# A nanobody against a DUF1971 domain-containing protein

The target was a DUF1971 domain-containing protein from Alphaproteobacteria.

Target sequence: MLNTFPNNLVRYSETSVFNEDTVPEGLQRNHKTKPGVWAKAVVTRGSIDYILEDTPEDVLRVDAGNFALIEPEVPHHVRVTGEVTFQLEFYRAQNT

Starting nanobody, numbered sequentially: EVQLVESGGGLVQAGGSLRLSCVASGIDIEDDELAWYRQPPGNERDWVATIYDDDTSYADSVKGRFTVSRDNAKNTLYLQMNSLEPEDTATYYCWDYDEGIWGQGTLVTVSS

Backbone model:
Amino acid sequence: MLNTFPNNLVRYSETSVFNEDTVPEGLQRNHKTKPGVWAKAVVTRGSIDYILEDTPEDVLRVDAGNFALIEPEVPHHVRVTGEVTFQLEFYRAQNT
Amino acid sequence: EVQLVESGGGLVQAGGSLRLSCVASGIDIEDDELAWYRQPPGNERDWVATIYDDDTSYADSVKGRFTVSRDNAKNTLYLQMNSLEPEDTATYYCWDYDEGIWGQGTLVTVSS
Repeated sequence: MLNTFPNNLVRYSETSVFNEDTVPEGLQRNHKTKPGVWAKAVVTRGSIDYILEDTPEDVLRVDAGNFALIEPEVPHHVRVTGEVTFQLEFYRAQNT
Repeated sequence: EVQLVESGGGLVQAGGSLRLSCVASGIDIEDDELAWYRQPPGNERDWVATIYDDDTSYADSVKGRFTVSRDNAKNTLYLQMNSLEPEDTATYYCWDYDEGIWGQGTLVTVSS
């Protein structure tokens, strides 16, 4: 799960920085990325919960200074319960 | 080639309306979480509106004036902007959260 980030990934985009008022609602519901699309949810203030839909009881709390790894096609959601600052960074393989 | 291309921007007087389009190519936007953002001159990109399935949400500053929608058959995301104000002046970008891609932007200028 957390150690599957391939060595050949490069960052190609990122979102604006979100706070508790601007986090997209779809990220807080069942969401997944397209094939080959990796992401990191990088937290700089507060925290988020990262939850895989297949194991919803296993809540990963991500505090400031850390990130959640988002693997392609894996259903997940983010839960925000307080003040937070975070951003998504998107990655794909150089050789497609 | 995978890309999003915005259009429909321009110069409009306060109180007027514009409809922005974002046409996707090389990808299918059906089922994707899609959003509009805007970047006022000299500022960061601000969230405007999101559509996921039939659910929509809006920034407080645009609620009641802007409507996001999509036409899956045309692979197109729309933003209907009514009652425009000078503060709405910005470059508007579409974003696909599932693909992690931005469009190139379309400039909207609202004169007083």

All structures and outcomes here came from model predictions, and none was measured in an experiment.

## CDR1 and the charged positions

The first mutant, E33Y in the binder's CDR1, was expected to help binding and became the working design. Glutamate had hydrogen-bonded to target H31 and the backbone of G26 and L27. Tyrosine kept the bond to G26 and rested against P24, G26, L27 and H31. Its broad ring probably suited this partly nonpolar surface, outweighing the loss of a bond between binder R45 and target S16.

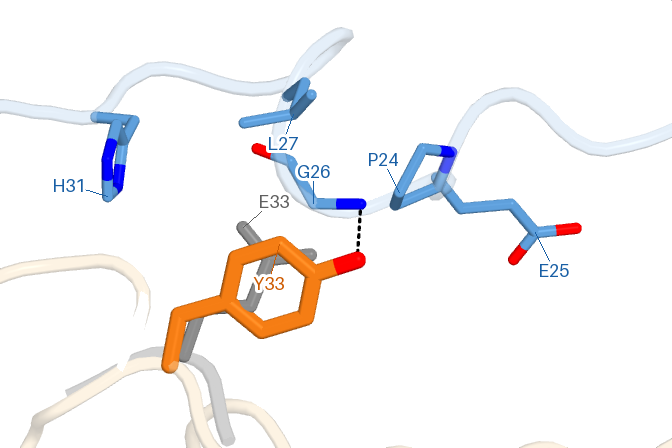
E33Y beside target P24, G26, L27 and H31, with the old side chain gray, the new one orange and target residues blue. Each close-up shows one of several predicted models, with close polar atoms joined by dashes; the text follows the consensus of the predictions, so the two can differ.

D28A, also in CDR1, was expected to make little difference and was not kept. Binder residue 28 bonded to target K34 through its backbone, which alanine could do just as well.

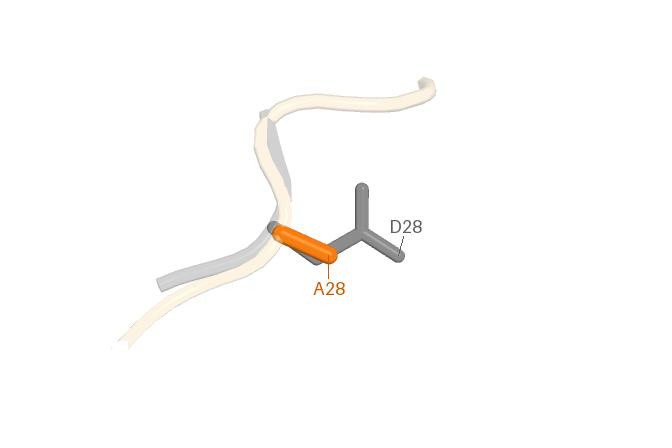
D28A, with no target residue close enough to be drawn.

Pairing D55K in CDR2 with E99D in CDR3 left predicted binding about level, so the working design stood. The lysine turned a salt bridge with target R29 into a close meeting of like charges, apparently tolerated. The shorter acid at 99 kept its salt bridge to target K34 and its backbone bond to Y12.

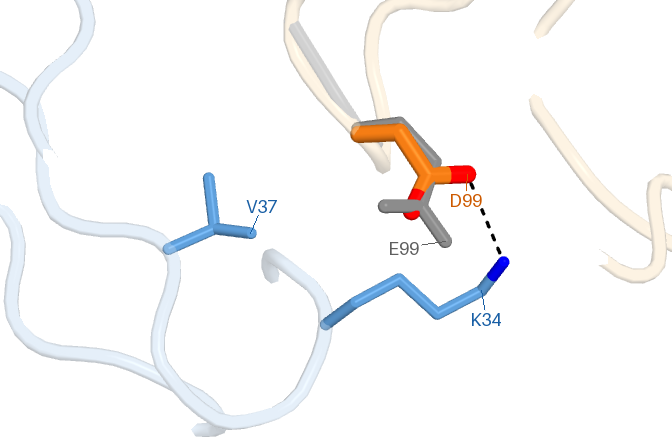
E99D with target K34 and V37.

## CDR3 and the contacts around target K34

Y97E with I101Y, both in CDR3, was expected to hurt badly and was dropped. Binder Y97 had leaned on target P24, whereas glutamate lay against L27, plausibly a poor neighbor for a charge. Y101 packed against target Y12 and bonded to R92, but binder Y33 lost target L27 and binder Y52 lost its bond to target N30. Neither replacement could be blamed alone.

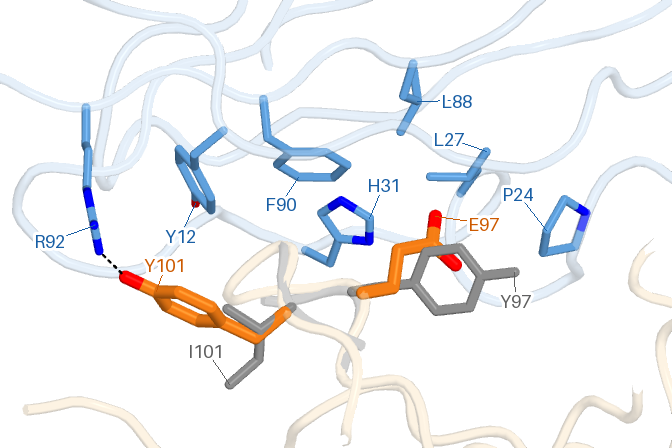
Y97E and I101Y with target Y12, P24, L27 and R92.

The CDR1 replacement D32Q was expected to hurt and was set aside. A salt bridge to target K34 became a hydrogen bond from a neutral amide, and binder Y33 slipped off target P24. The acid's charge therefore seemed to matter.

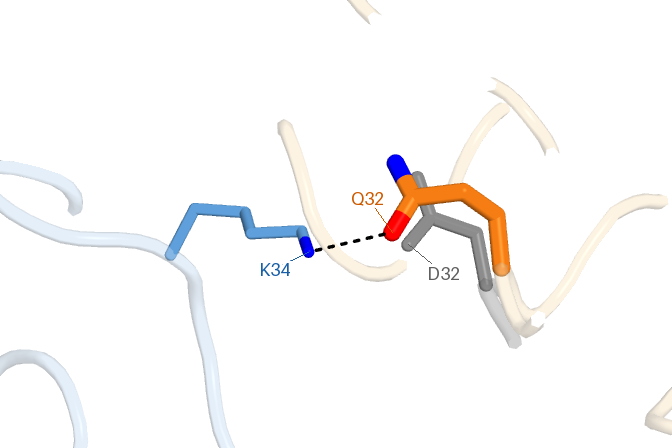
D32Q with target K34.

For D98P in CDR3, the expected harm was large, and it too was discarded. Proline retained the packing and backbone bond with target K34, but its neighbors rearranged. Binder Y97 left target P24 for H31, L88 and F90, while binder Y33 lost H31 and its bond to G26. Proline's rigid ring may have distorted the loop.

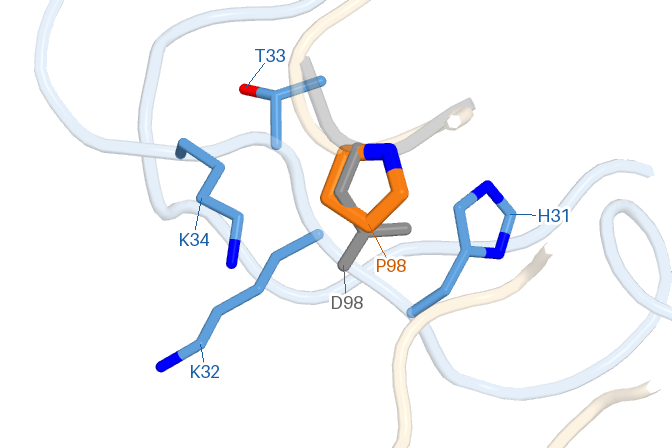
D98P beside target H31, K32, T33 and K34.

Combining D53R in CDR2 with Y97L was expected to hurt, leaving the working design unchanged. Binder residue 53 had no lasting target contact before or after. Leucine settled on target G26, L27 and H31 instead of P24, while binder Y33 lost L27 and binder Y52 lost its bond to N30. Leucine may have intruded on Y33's surface, although an indirect effect of arginine remained possible.

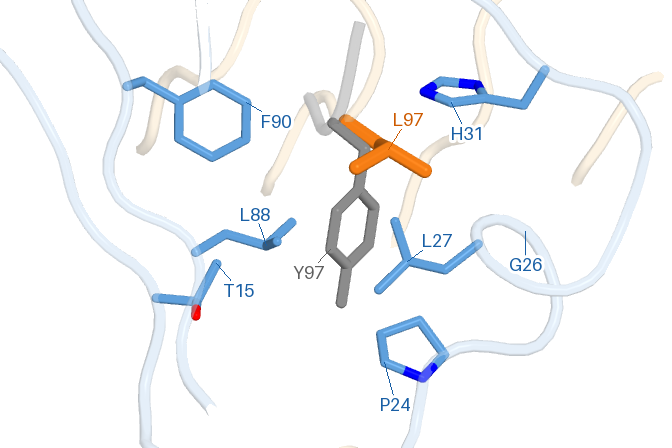
Y97L with target P24, G26, L27 and H31.

## CDR2 and the CDR3 backbone

Y52K and S57N, both in CDR2, were together expected to help, and they joined the working design. Tyrosine had lain against target G26 and R29 and bonded to the N30 backbone. Lysine bonded to the backbone of both G26 and N30 and still packed against R29, despite their like charges. Its amino group probably suited the carbonyl oxygens near the end of the target's short helix. Binder N57 only grazed target E25, though the pair's effects were not separated.

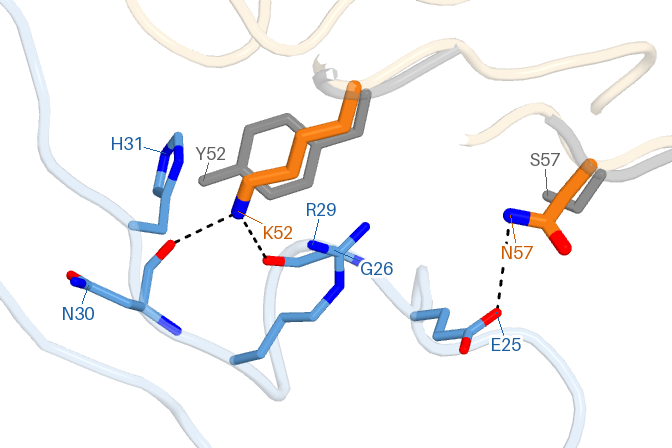
Y52K and S57N with target E25, G26, R29 and N30.

The CDR3 mutant carrying W95H and D98N was expected to help, and it became the working design. Histidine gave up most of tryptophan's contact with target T15 and F90. Asparagine preserved the contacts with target K34 and added a bond to the K32 backbone, something an amide can donate and a charged aspartate cannot. Binder D53 also gained a salt bridge to target R29. The credit belonged to the pair.

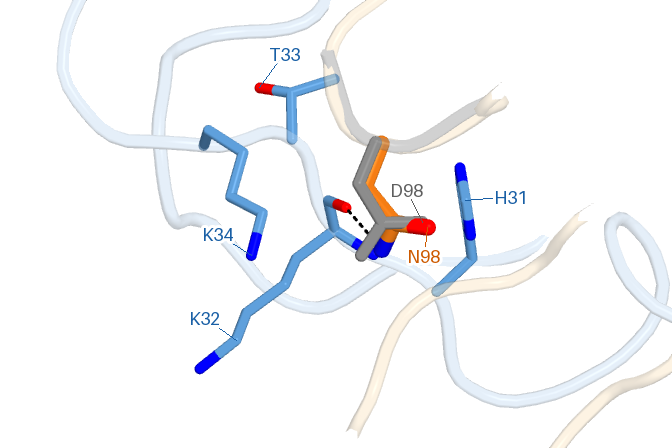
D98N beside target H31, K32, T33 and K34.

Y97F with G100S was expected to hurt severely and was not adopted. Binder Y97 now lay against target T15, P24 and L27, with a backbone bond to H31; phenylalanine kept only P24. Serine added a bond to target S13 and touched F90, but binder W102 lost its bond to the target's E14 backbone. The missing hydroxyl, crowding at 100, or both could have been responsible.

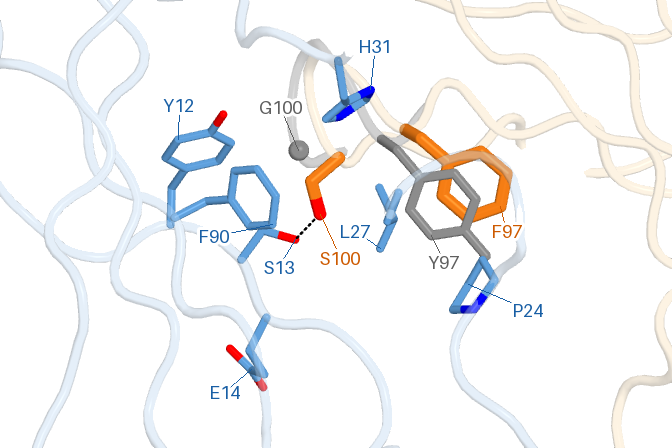
Y97F and G100S with target S13, E14, P24, L27, H31 and F90.

On its own, E99D was expected to be roughly neutral and was not kept. Either acid packed against target K34 and made a backbone bond to Y12, so length seemed unimportant, even though binder Y97 lost touch with target T15.

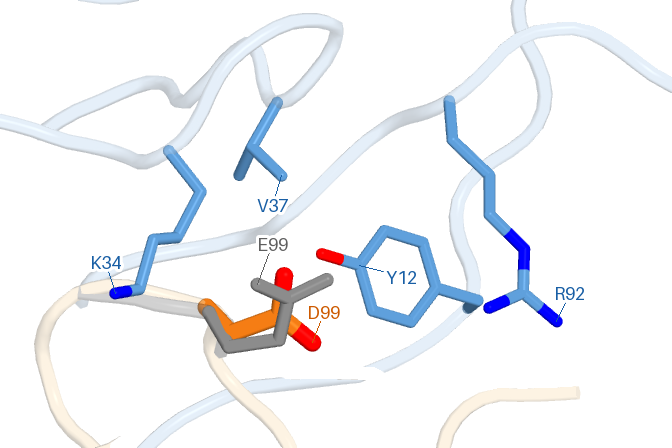
E99D with target Y12 and K34.

D55K alone was expected neither to help nor to hurt, and the working design stayed. Binder residue 55 exchanged a salt bridge with target R29 for one with E25, while binder Y97 lost target L27. With both charges available nearby, this position could apparently take either sign.

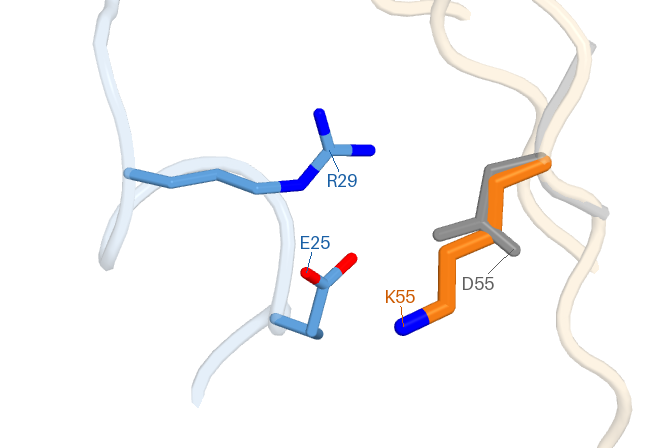
D55K with target E25 and R29.

Y97N was expected to hurt greatly and was dropped. Asparagine held the backbone bond to target H31 but lost the packing against T15, P24 and L27. A new bond from binder N57 to target E25 did not compensate. This single replacement isolated position 97 and suggested that tyrosine's large ring was important there.

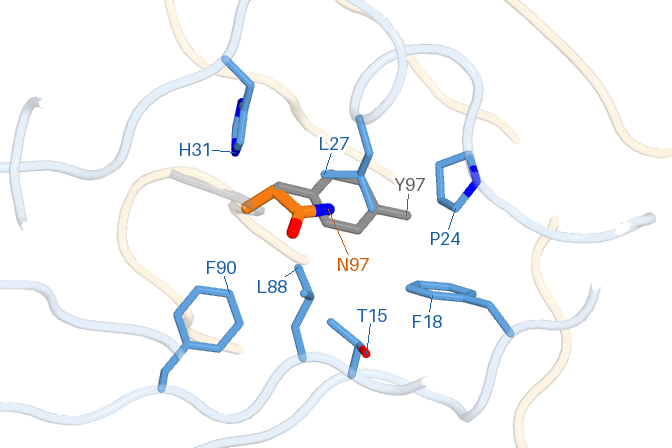
Y97N with target T15, P24, L27 and H31.

When D55K and E99D were combined on this working design, little change was expected, and neither was retained. Binder K55 again traded target R29 for E25, and binder D99 reproduced glutamate's contacts with target Y12 and K34.

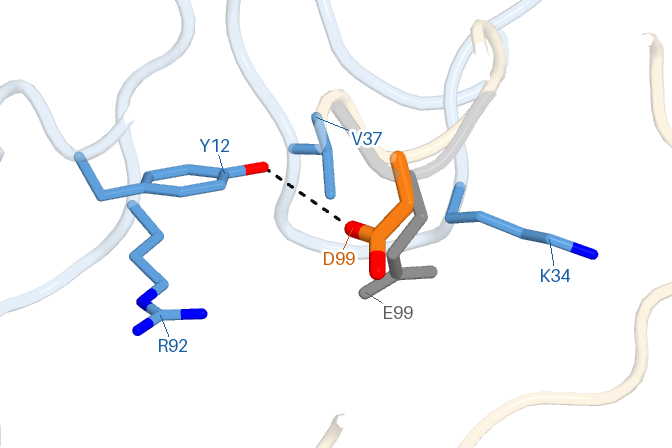
E99D near target Y12, K34, V37 and R92.

## The target surface from P24 to K34

Y97Q with G100W was expected to hurt substantially and was discarded. Glutamine kept the backbone bond to target H31 but none of tyrosine's packing. Tryptophan pressed against target T15, F18 and F90, and the binder shifted, with its Y33 losing target P24, L27 and the bond to G26. The added bulk may have displaced the loop, but losing Y97 could itself have explained the outcome.

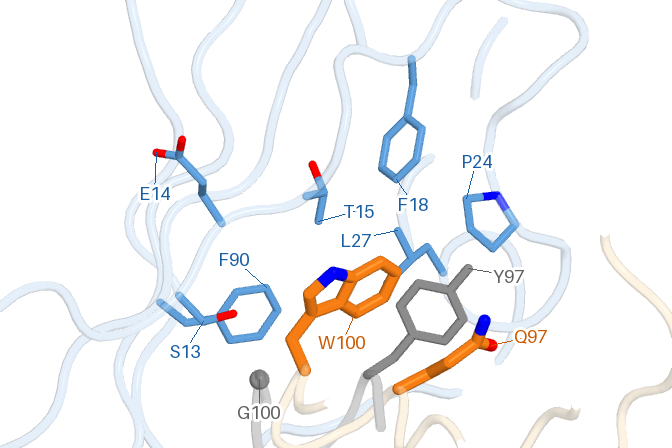
G100W and Y97Q with target T15, F18, P24, L27 and F90.

A large penalty was expected for Y33L with I101Y, so the working design stood. Leucine still touched target G26 and L27 but lost P24 and H31, and it had no hydroxyl to bond with G26. Binder Y101 packed against target Y12, which isoleucine had only brushed. The reduced coverage at 33 was a plausible cause, though I101Y had also appeared in an earlier unfavorable pair.

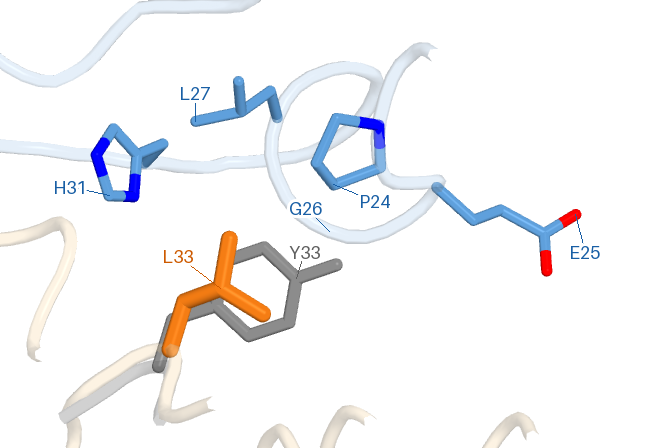
Y33L with target P24, G26, L27 and H31.

The reversion K52Y was expected to hurt sharply and was not kept. Lysine had bonded to the backbone of target G26, R29 and N30, whereas tyrosine reached only N30. Binder D53 also lost its salt bridge to target R29, and binder Y97 lost target L27. Because N57 remained, this mutant showed that lysine itself mattered in the working design.

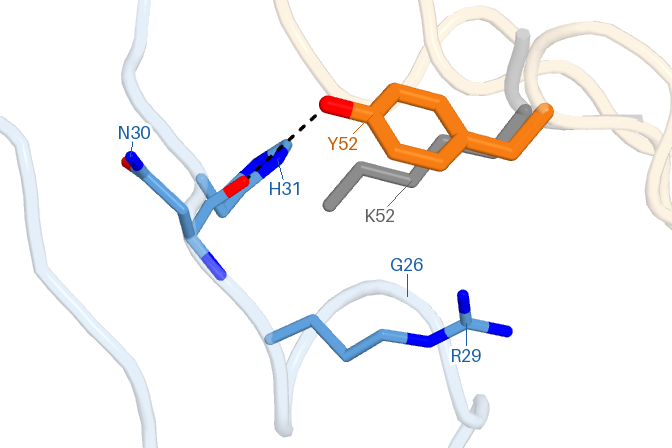
K52Y with target G26, R29, N30 and H31.

K52G together with N98S was expected to hurt heavily and was dropped. Glycine made no lasting target contact, and serine held target K34 but lost the bond to K32. Binder Y33 and Y97 both left target L27, and the salt bridge from binder D53 disappeared. Losing lysine probably contributed, given the reversion, but serine's share was unknown.

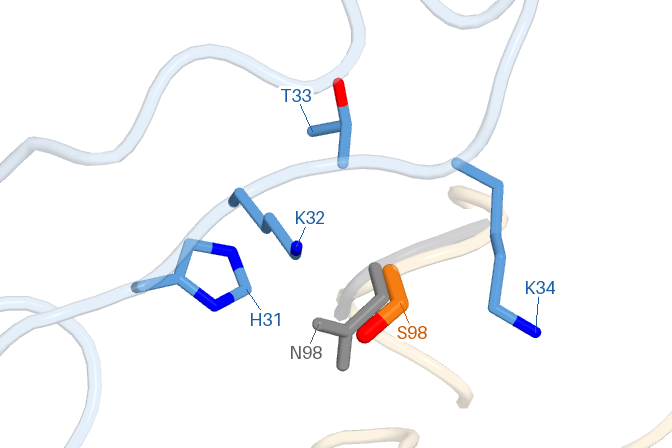
N98S beside target H31, K32, T33 and K34.

## The whole interface

The best design carried E33Y, Y52K, S57N, W95H and D98N. It was expected to bind far better than the starting nanobody, and its interface was predicted with confidence.

Final sequence: EVQLVESGGGLVQAGGSLRLSCVASGIDIEDDYLAWYRQPPGNERDWVATIKDDDTNYADSVKGRFTVSRDNAKNTLYLQMNSLEPEDTATYYCHDYNEGIWGQGTLVTVSS

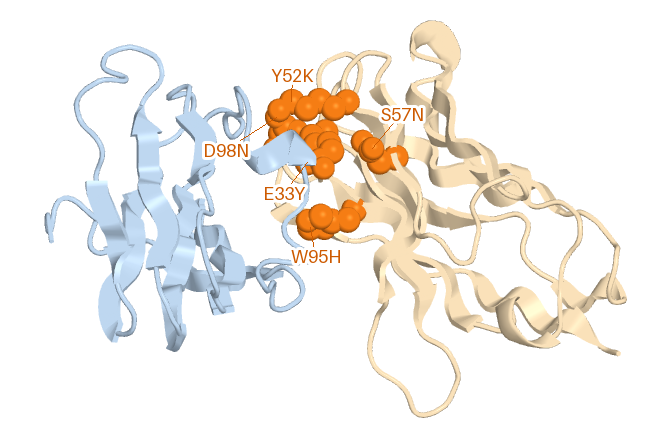
The final complex, with the target pale blue, the binder pale orange and side chains that differ from the start as orange spheres.

## What this target wants from a binder

The predictions favored tyrosines at binder positions 33 and 97, together covering target T15, P24, G26, L27 and H31. They also favored lysine at 52 to bond with the target backbone around G26 to N30, and an acid at 32 to pair with target K34. Asparagine at 98 was favored in combination with H95.

Binder residues 98 to 100 and W102 supplied hydrogen bonds involving backbone atoms to target K34 and Y12 to E14. Position 28 tolerated alanine, 55 either charge and 99 either acid.

The predictions argued against proline at 98, a neutral amide at 32, and giving up Y97 or K52. Leucine at 33, larger residues at 100 and tyrosine at 101 appeared only in unfavorable pairs, so the case against each was less certain.